The target is an HTH marR-type domain-containing protein from Halobacteria.

Target sequence: MSATEPDSEADSPDPNESLTELPPSSKLVYKVIEYEGSMTQEEIAAESRLCARTVRYALGKLEDAGLVTSRVHLEDARQSKYQLAD

Starting nanobody, numbered sequentially along the chain: QVQLVESGGGLVQPGGSLRLSCAASGFTVSDFMMTWVRQAPGKGPEWIADIVLRFPLFRDDSTKGRFTISRDNAKNTLYLQMTSLKPEDTALYYCTAQDYKVPDDGPGPDYRGPGTQVTVSS

Co-folded model of the target and the binder:
Amino acid sequence: MSATEPDSEADSPDPNESLTELPPSSKLVYKVIEYEGSMTQEEIAAESRLCARTVRYALGKLEDAGLVTSRVHLEDARQSKYQLAD
Amino acid sequence: QVQLVESGGGLVQPGGSLRLSCAASGFTVSDFMMTWVRQAPGKGPEWIADIVLRFPLFRDDSTKGRFTISRDNAKNTLYLQMTSLKPEDTALYYCTAQDYKVPDDGPGPDYRGPGTQVTVSS
Repeated sequence: MSATEPDSEADSPDPNESLTELPPSSKLVYKVIEYEGSMTQEEIAAESRLCARTVRYALGKLEDAGLVTSRVHLEDARQSKYQLAD
Repeated sequence: QVQLVESGGGLVQPGGSLRLSCAASGFTVSDFMMTWVRQAPGKGPEWIADIVLRFPLFRDDSTKGRFTISRDNAKNTLYLQMTSLKPEDTALYYCTAQDYKVPDDGPGPDYRGPGTQVTVSS
């Protein structure tokens, strides 16, 4: 019975509100993932032109804010894939 | 020498439109995160929108759908298109630039302009 409430009709919080408080590198990484979909850190670095250290820092901020989640890469368990949180 | 100069403000009636410009010199706008901020008298600064690379980011819903941020790299200029203006949009509007390629988040923007006044009144 949990799915009958019309909460989906209320405007969900816009993740951009949480994003406005984050550093510029985090905003860029978020938008890159939003545009490209699920990505590894290496793919994010290539698309954003940020160095690996900056990408890791940005993803840390995004995960701490609940804006991005990671999962083990199904084809290569040594890597994680990052995607926007629901 | 780095400089940001805003223009396009003025007095406009409720429901009106304005396009603000922020001309940059001494740096390339596409290398920075560019931001529009406004500050009404007696209030703190309010971030309106950012643009970094090809990606705009708007703050909450209060300006969503009424304001558009854009950039003309050939003119090295940032824009804010404002429509359906309301009296509560009355503020000093200024642009900022912040380096997005560093791992540390500094305490604030690297550069900011003096602003252009927008007044929405009958």

All structures and binding outcomes here are computed predictions, and none has been measured.

## Step 1: L53E and R54M

Both substitutions lie in the binder's CDR2 loop, where L53 rests on target L28, and R54 lies against target Y35 while forming a salt bridge with target E47. Predicted binding decreases, so the starting design remains the running best. The variant cannot be placed reliably on the target. A carboxylate beside a leucine and the loss of a charge pair are both possible costs, which this step cannot separate.

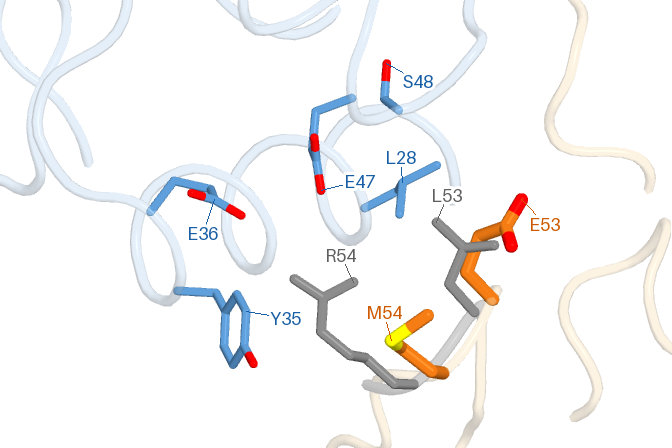
L53E and R54M with target L28, Y35, E36, E47 and S48; old side chains are gray, new ones orange and target residues blue. These views use one predicted model apiece and draw its polar contacts as dashes; the description keeps to bonds found in a majority of the models.

## Step 2: V52I and L53R

Binder V52 and L53, neighbors in CDR2, both contact target L28. The V52I/L53R variant is predicted to outperform the running best, and both substitutions are carried forward. I52 keeps L28 and reaches target P24. Binder R53 lies against target L28 and R49 and hydrogen-bonds to the backbone of target S48, while binder D105 leaves target P23. Arginine's aliphatic stem may stand in for leucine while its tip adds a polar contact, despite the nearby positive charge of R49. Either substitution could account for the gain.

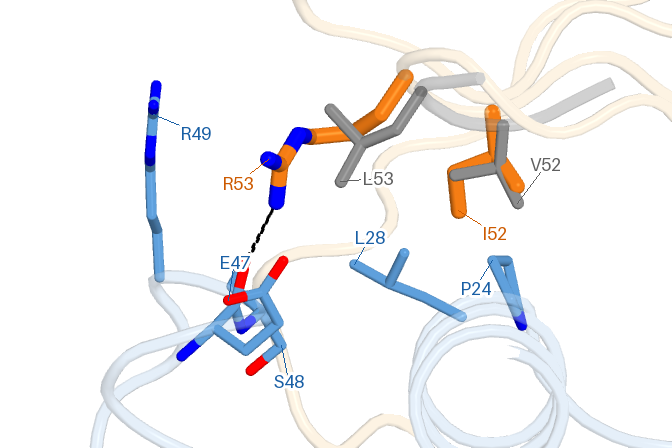
V52I and L53R with target P24, L28, E47, S48 and R49.

## Step 3: M33G and D50Y

Binder M33, in CDR1, sits against target P24, and D50, in CDR2, forms a salt bridge with target K27. Relative to the running best, M33G with D50Y seems to strongly disfavor the modelled complex. G33 makes no consistent contact, and Y50 touches K27 without pairing with its charge. Contacts also shift at binder L57, P103 and D105. Losing a nonpolar contact and a salt bridge together probably explains the decline.

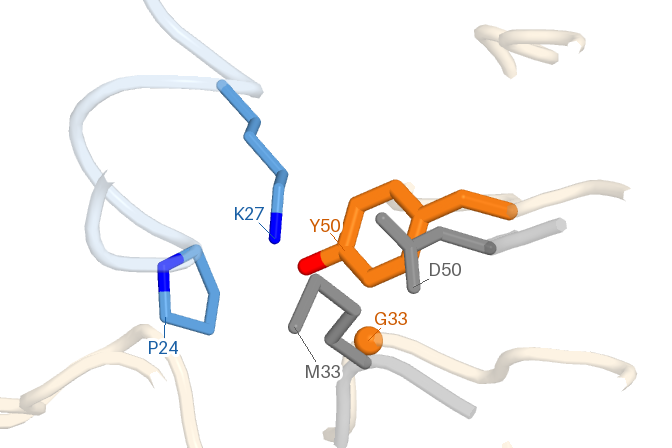
M33G and D50Y with target P24 and K27.

## Step 4: L57I and V102E

Binder L57, in CDR2, contacts target N16, L19 and K27, whereas V102, in CDR3, only grazes target S25 and T54. Against the running best, L57I with V102E likely wins on predicted binding, and both are kept. I57 lies against target K27 and K31. E102 forms a salt bridge with target R53, which binder P103 now also contacts. The new charge pair may help, as may the fit of the branched isoleucine, but neither is tested alone.

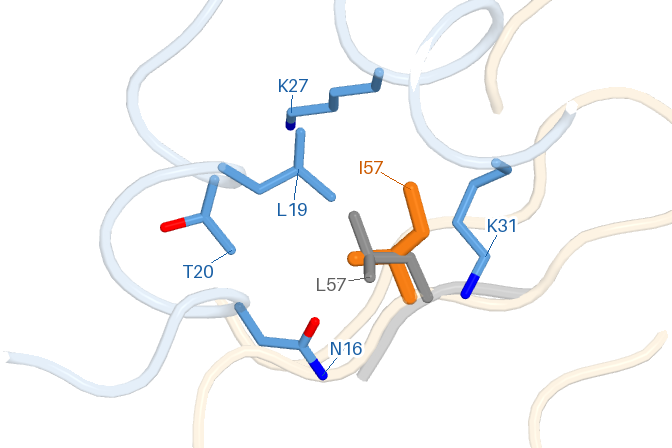
L57I with target N16, L19, T20, K27 and K31.

## Step 5: I52Q

I52Q places an amide where the binder's isoleucine contacts target P24 and L28. Computed binding trails that of the running best by a wide margin. Q52 retains these contacts and hydrogen-bonds to the P24 backbone, and binder R53 gains a hydrogen bond to the backbone of target E47. The contacts alone do not explain the loss. One possibility is that stripping water from an amide on this nonpolar patch costs more than the hydrogen bonds return.

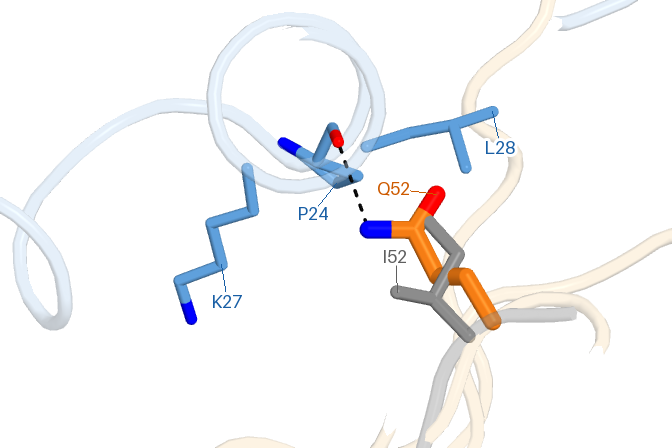
I52Q with target P24, K27 and L28.

## Step 6: Y100R and D104S

In CDR3, binder Y100 covers target P24, L28 and L50, and D104 shares a backbone hydrogen bond with target Y57. The predicted effect of Y100R with D104S on binding is severely detrimental. No dependable bound arrangement emerges. Arginine is plausibly a poor replacement for an aromatic ring among proline and leucine side chains, although D104S may contribute.

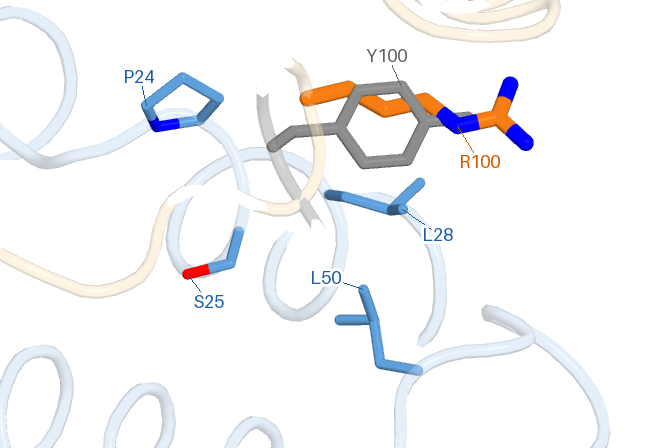
Y100R with target P24, S25, L28 and L50.

## Step 7: P56T

In the running best, CDR2 residue P56 makes only marginal contact with target K31. Predicted binding increases with P56T, and the substitution is carried forward. T56 makes a backbone hydrogen bond to K31, as P56 does in the starting design, while binder I52 loses contact with target P24. Removing the proline ring may let the loop settle more comfortably against the target helix.

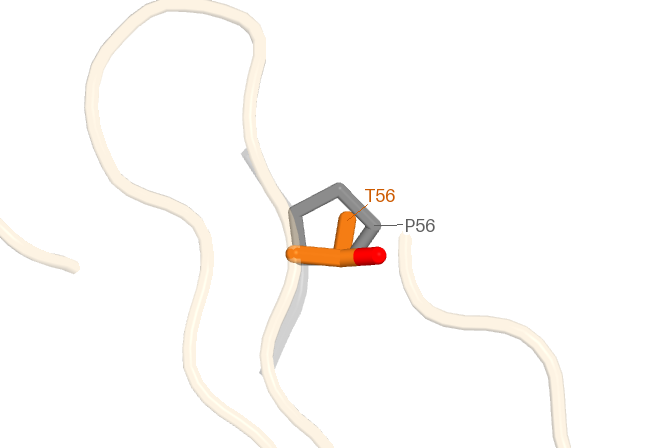
P56T, with no target residue near enough to be drawn.

## Step 8: Y100D

Y100D exchanges the binder ring lying over target P24, L28 and L50 for a short acidic side chain. The variant is expected to underperform the running best in binding. D100 merely brushes target P24, S25 and L50. Binder R53 also loses its packing against target R49, and binder K101 against L50. New contacts at binder D50, I52 and D104 apparently do not compensate. Together with step 6, this suggests that the patch prefers a large, uncharged side chain.

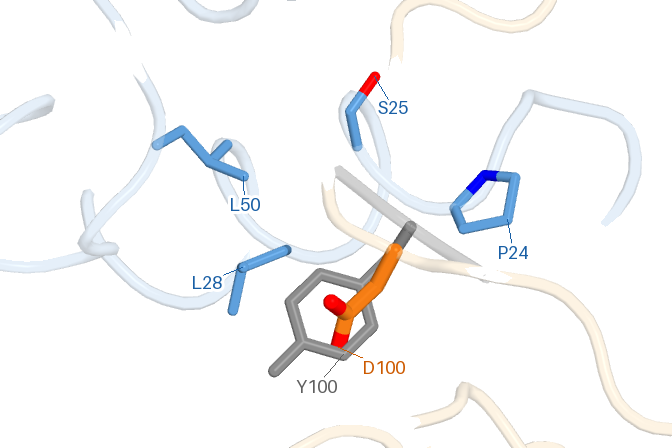
Y100D with target P24, S25, L28 and L50.

## Step 9: D50M and K101V

Binder D50 pairs with target K27, while K101, in CDR3, contacts target L50 and shares a backbone hydrogen bond with target T54. In the prediction, D50M with K101V strongly disfavors complex formation relative to the running best. M50 has no stable partner, and V101 only skims T54. Binder P103 loses target R53 and Y57, and binder D105 loses its salt bridge with target K61. The pair appears to loosen CDR3 as well as removing the K27 pairing, though each substitution's share is unknown.

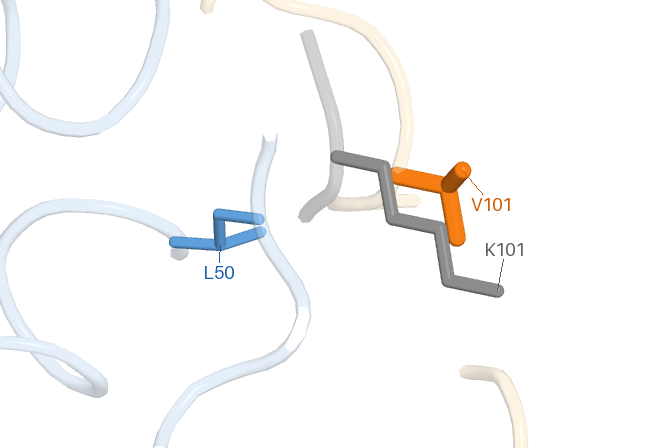
K101V with target L50.

## Step 10: R54E

R54E reverses the charge of the binder residue that lies against target Y35 and pairs with target E47. Against the running best, it likely ties on modelled binding, and it is not adopted. E54 makes no persistent contact. Binder R53 gains a hydrogen bond to the E47 backbone, and binder D61 comes near the like-charged target D14. The R54 contacts thus seem dispensable or readily offset, which points tentatively to L53E as the larger cost in step 1.

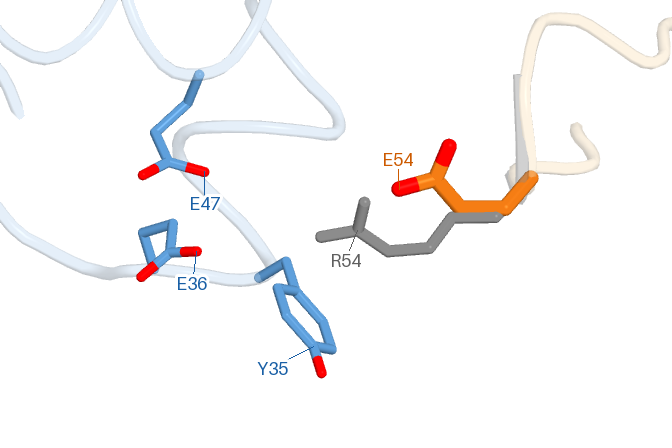
R54E with target Y35, E36 and E47.

## Step 11: D50E

D50E adds a methylene group to the binder acid that pairs with target K27. Predicted binding falls behind that of the running best. E50 keeps the salt bridge and also packs against K27, so the contacts offer no clear explanation. The shorter aspartate may hold its charge in place with less strain or less loss of side-chain freedom.

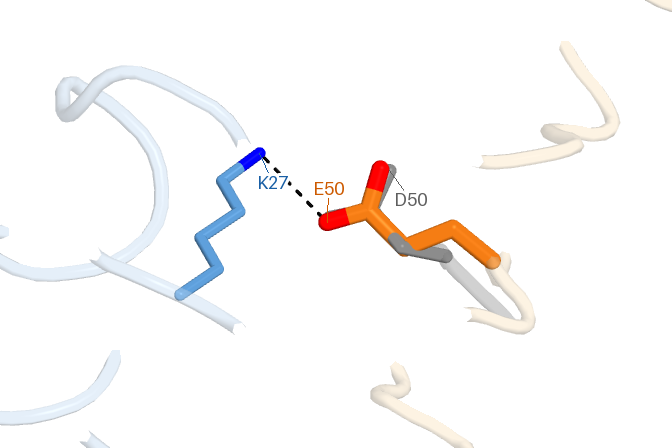
D50E with target K27.

## Step 12: T56Y and P103V

Binder T56 makes a backbone hydrogen bond to target K31, and P103, in CDR3, sits against target R53, T54 and Y57. The computed effect of T56Y with P103V on binding is detrimental. Y56 scarcely reaches K31, whereas V103 keeps the proline's partners. Binder I52 regains target P24, but binder D105 loses its hydrogen bond to Y57 and its salt bridge with target K61. The lost polar contacts in either loop could be responsible.

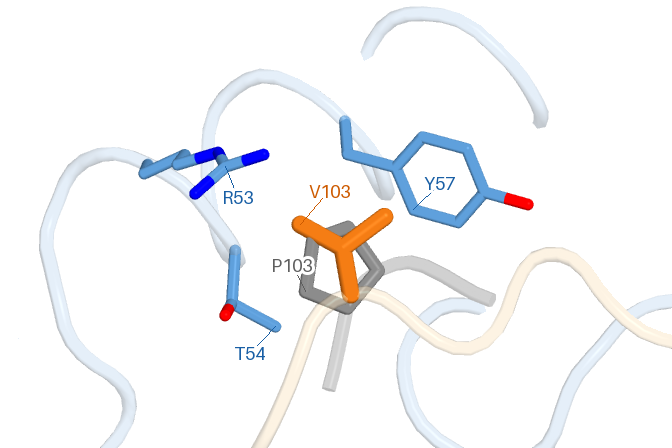
P103V with target R53, T54 and Y57.

## Step 13: F55L

Binder F55, in CDR2, spans target L28, K31, V32 and Y35 along one face of a helix. Predicted binding decreases sharply with F55L. L55 retains only K31, and the binder also loses the R54 salt bridge with target E47 and the K101 contact with target L50. Hydrophobicity alone appears insufficient here, and the broad, flat ring is probably needed to cover this surface.

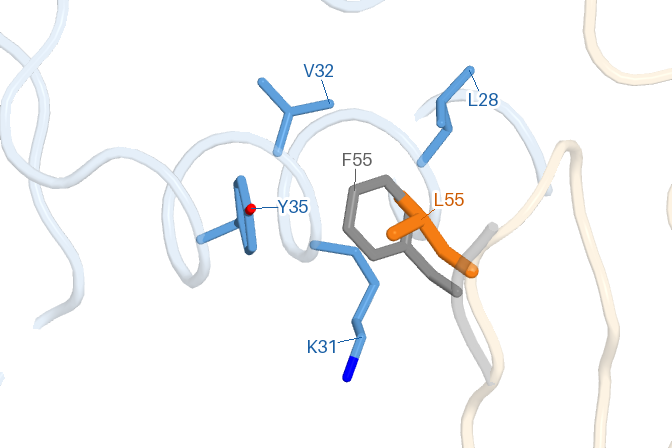
F55L with target L28, K31, V32 and Y35.

## Step 14: D50S and I52F

Binder D50 supplies the salt bridge to target K27, and I52 rests on the adjacent target L28. The D50S/I52F variant is predicted to bind far less well than the running best. Its position on the target is too uncertain for contacts to be assigned. Serine removes the charge, and phenylalanine may be too bulky for a site that accommodates valine or isoleucine.

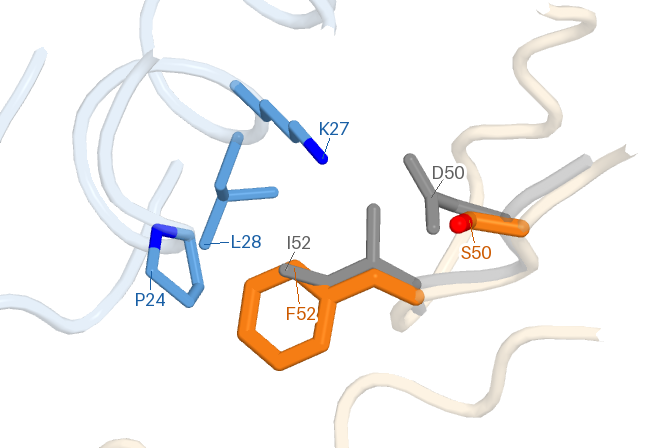
D50S and I52F, overlaid on the earlier design's pose, with target P24, K27 and L28.

## Step 15: D50S

D50S alone replaces the binder carboxylate facing target K27 with a small hydroxyl side chain. Relative to the running best, it seems to disfavor the computed complex, though less severely than the pair in step 14. S50 makes no lasting contact. Binder I52 regains target P24, while binder D105 loses its bonds to target Y57 and K61. The result supports a role for the K27 salt bridge and suggests that I52F adds a penalty of its own.

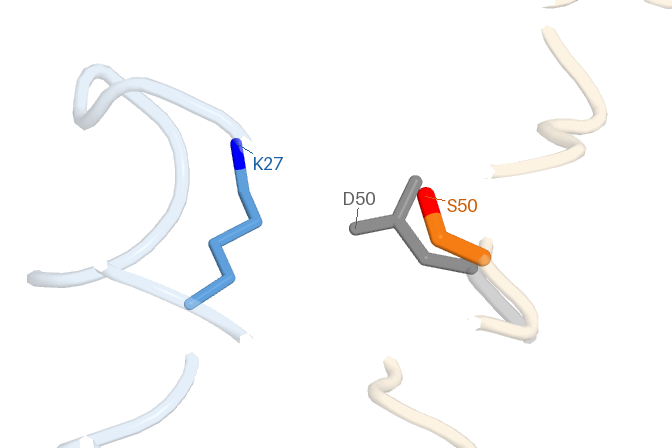
D50S with target K27.

## Step 16: R54A and F55V

Binder R54 contacts target Y35 and E47, and F55 covers target L28, K31, V32 and Y35. Against the running best, R54A with F55V likely loses heavily on predicted binding. A54 no longer engages the target and V55 reaches only K31, although binder I52 gains target K27. Given the tolerance of R54E and the cost of F55L, removal of the ring is the more probable cause.

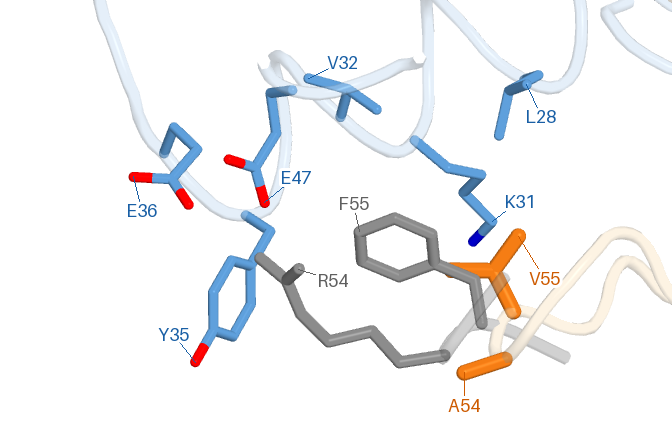
R54A and F55V with target L28, K31, V32, Y35, E36 and E47.

## Step 17: F55R and E102D

F55R puts a charge where the binder's ring meets target L28, K31, V32 and Y35. E102D shortens a CDR3 residue that now only grazes target S25, R53 and T54, without the salt bridge seen in step 4. Modelled binding trails far behind that of the running best, and no reliable placement is found. F55R is the likelier cause, since it removes the ring and could bring a positive charge near K31, but an effect of E102D cannot be excluded.

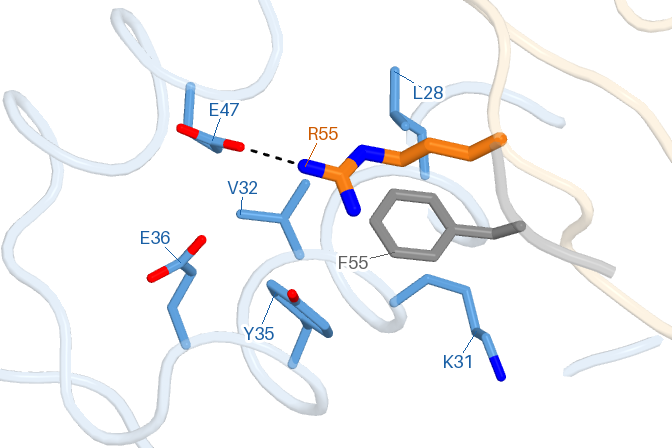
F55R with target L28, K31, V32, Y35, E36 and E47.

## Resulting design

The best design overall carries V52I, L53R, P56T, L57I and V102E, from steps 2, 4 and 7. It is predicted to bind far better than the starting nanobody, and its interface is modelled with confidence.

Final sequence: QVQLVESGGGLVQPGGSLRLSCAASGFTVSDFMMTWVRQAPGKGPEWIADIIRRFTIFRDDSTKGRFTISRDNAKNTLYLQMTSLKPEDTALYYCTAQDYKEPDDGPGPDYRGPGTQVTVSS

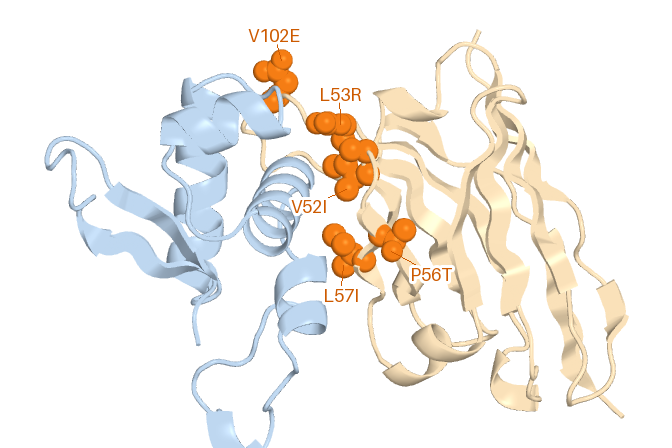
The final complex, with the target pale blue, the binder pale orange and side chains that differ from the start as orange spheres.

## What the predictions favor

The predictions favor aromatic cover for the nonpolar surface around target L28, with binder F55 extending toward target V32 and Y35, and binder Y100 toward target P24 and L50. Binder position 52 suits a branched aliphatic residue such as isoleucine. At binder position 50, aspartate is the preferred partner for target K27, and even glutamate fares worse.

Around this core, the favored binder has threonine at 56, with a backbone hydrogen bond to target K31. It also has R53, I57 and E102, each supported only as part of a paired substitution. Its CDR3 lays K101 against target L50 and P103 against target R53, T54 and Y57, while D105 pairs with target K61, a salt bridge missing from several variants with weaker predicted binding. Binder position 54 appears more tolerant despite its own salt bridge.

The predictions argue against smaller or charged replacements at binder positions 55 and 100, glutamine and probably bulky aromatics at 52, and lengthening or neutralizing the acid at 50.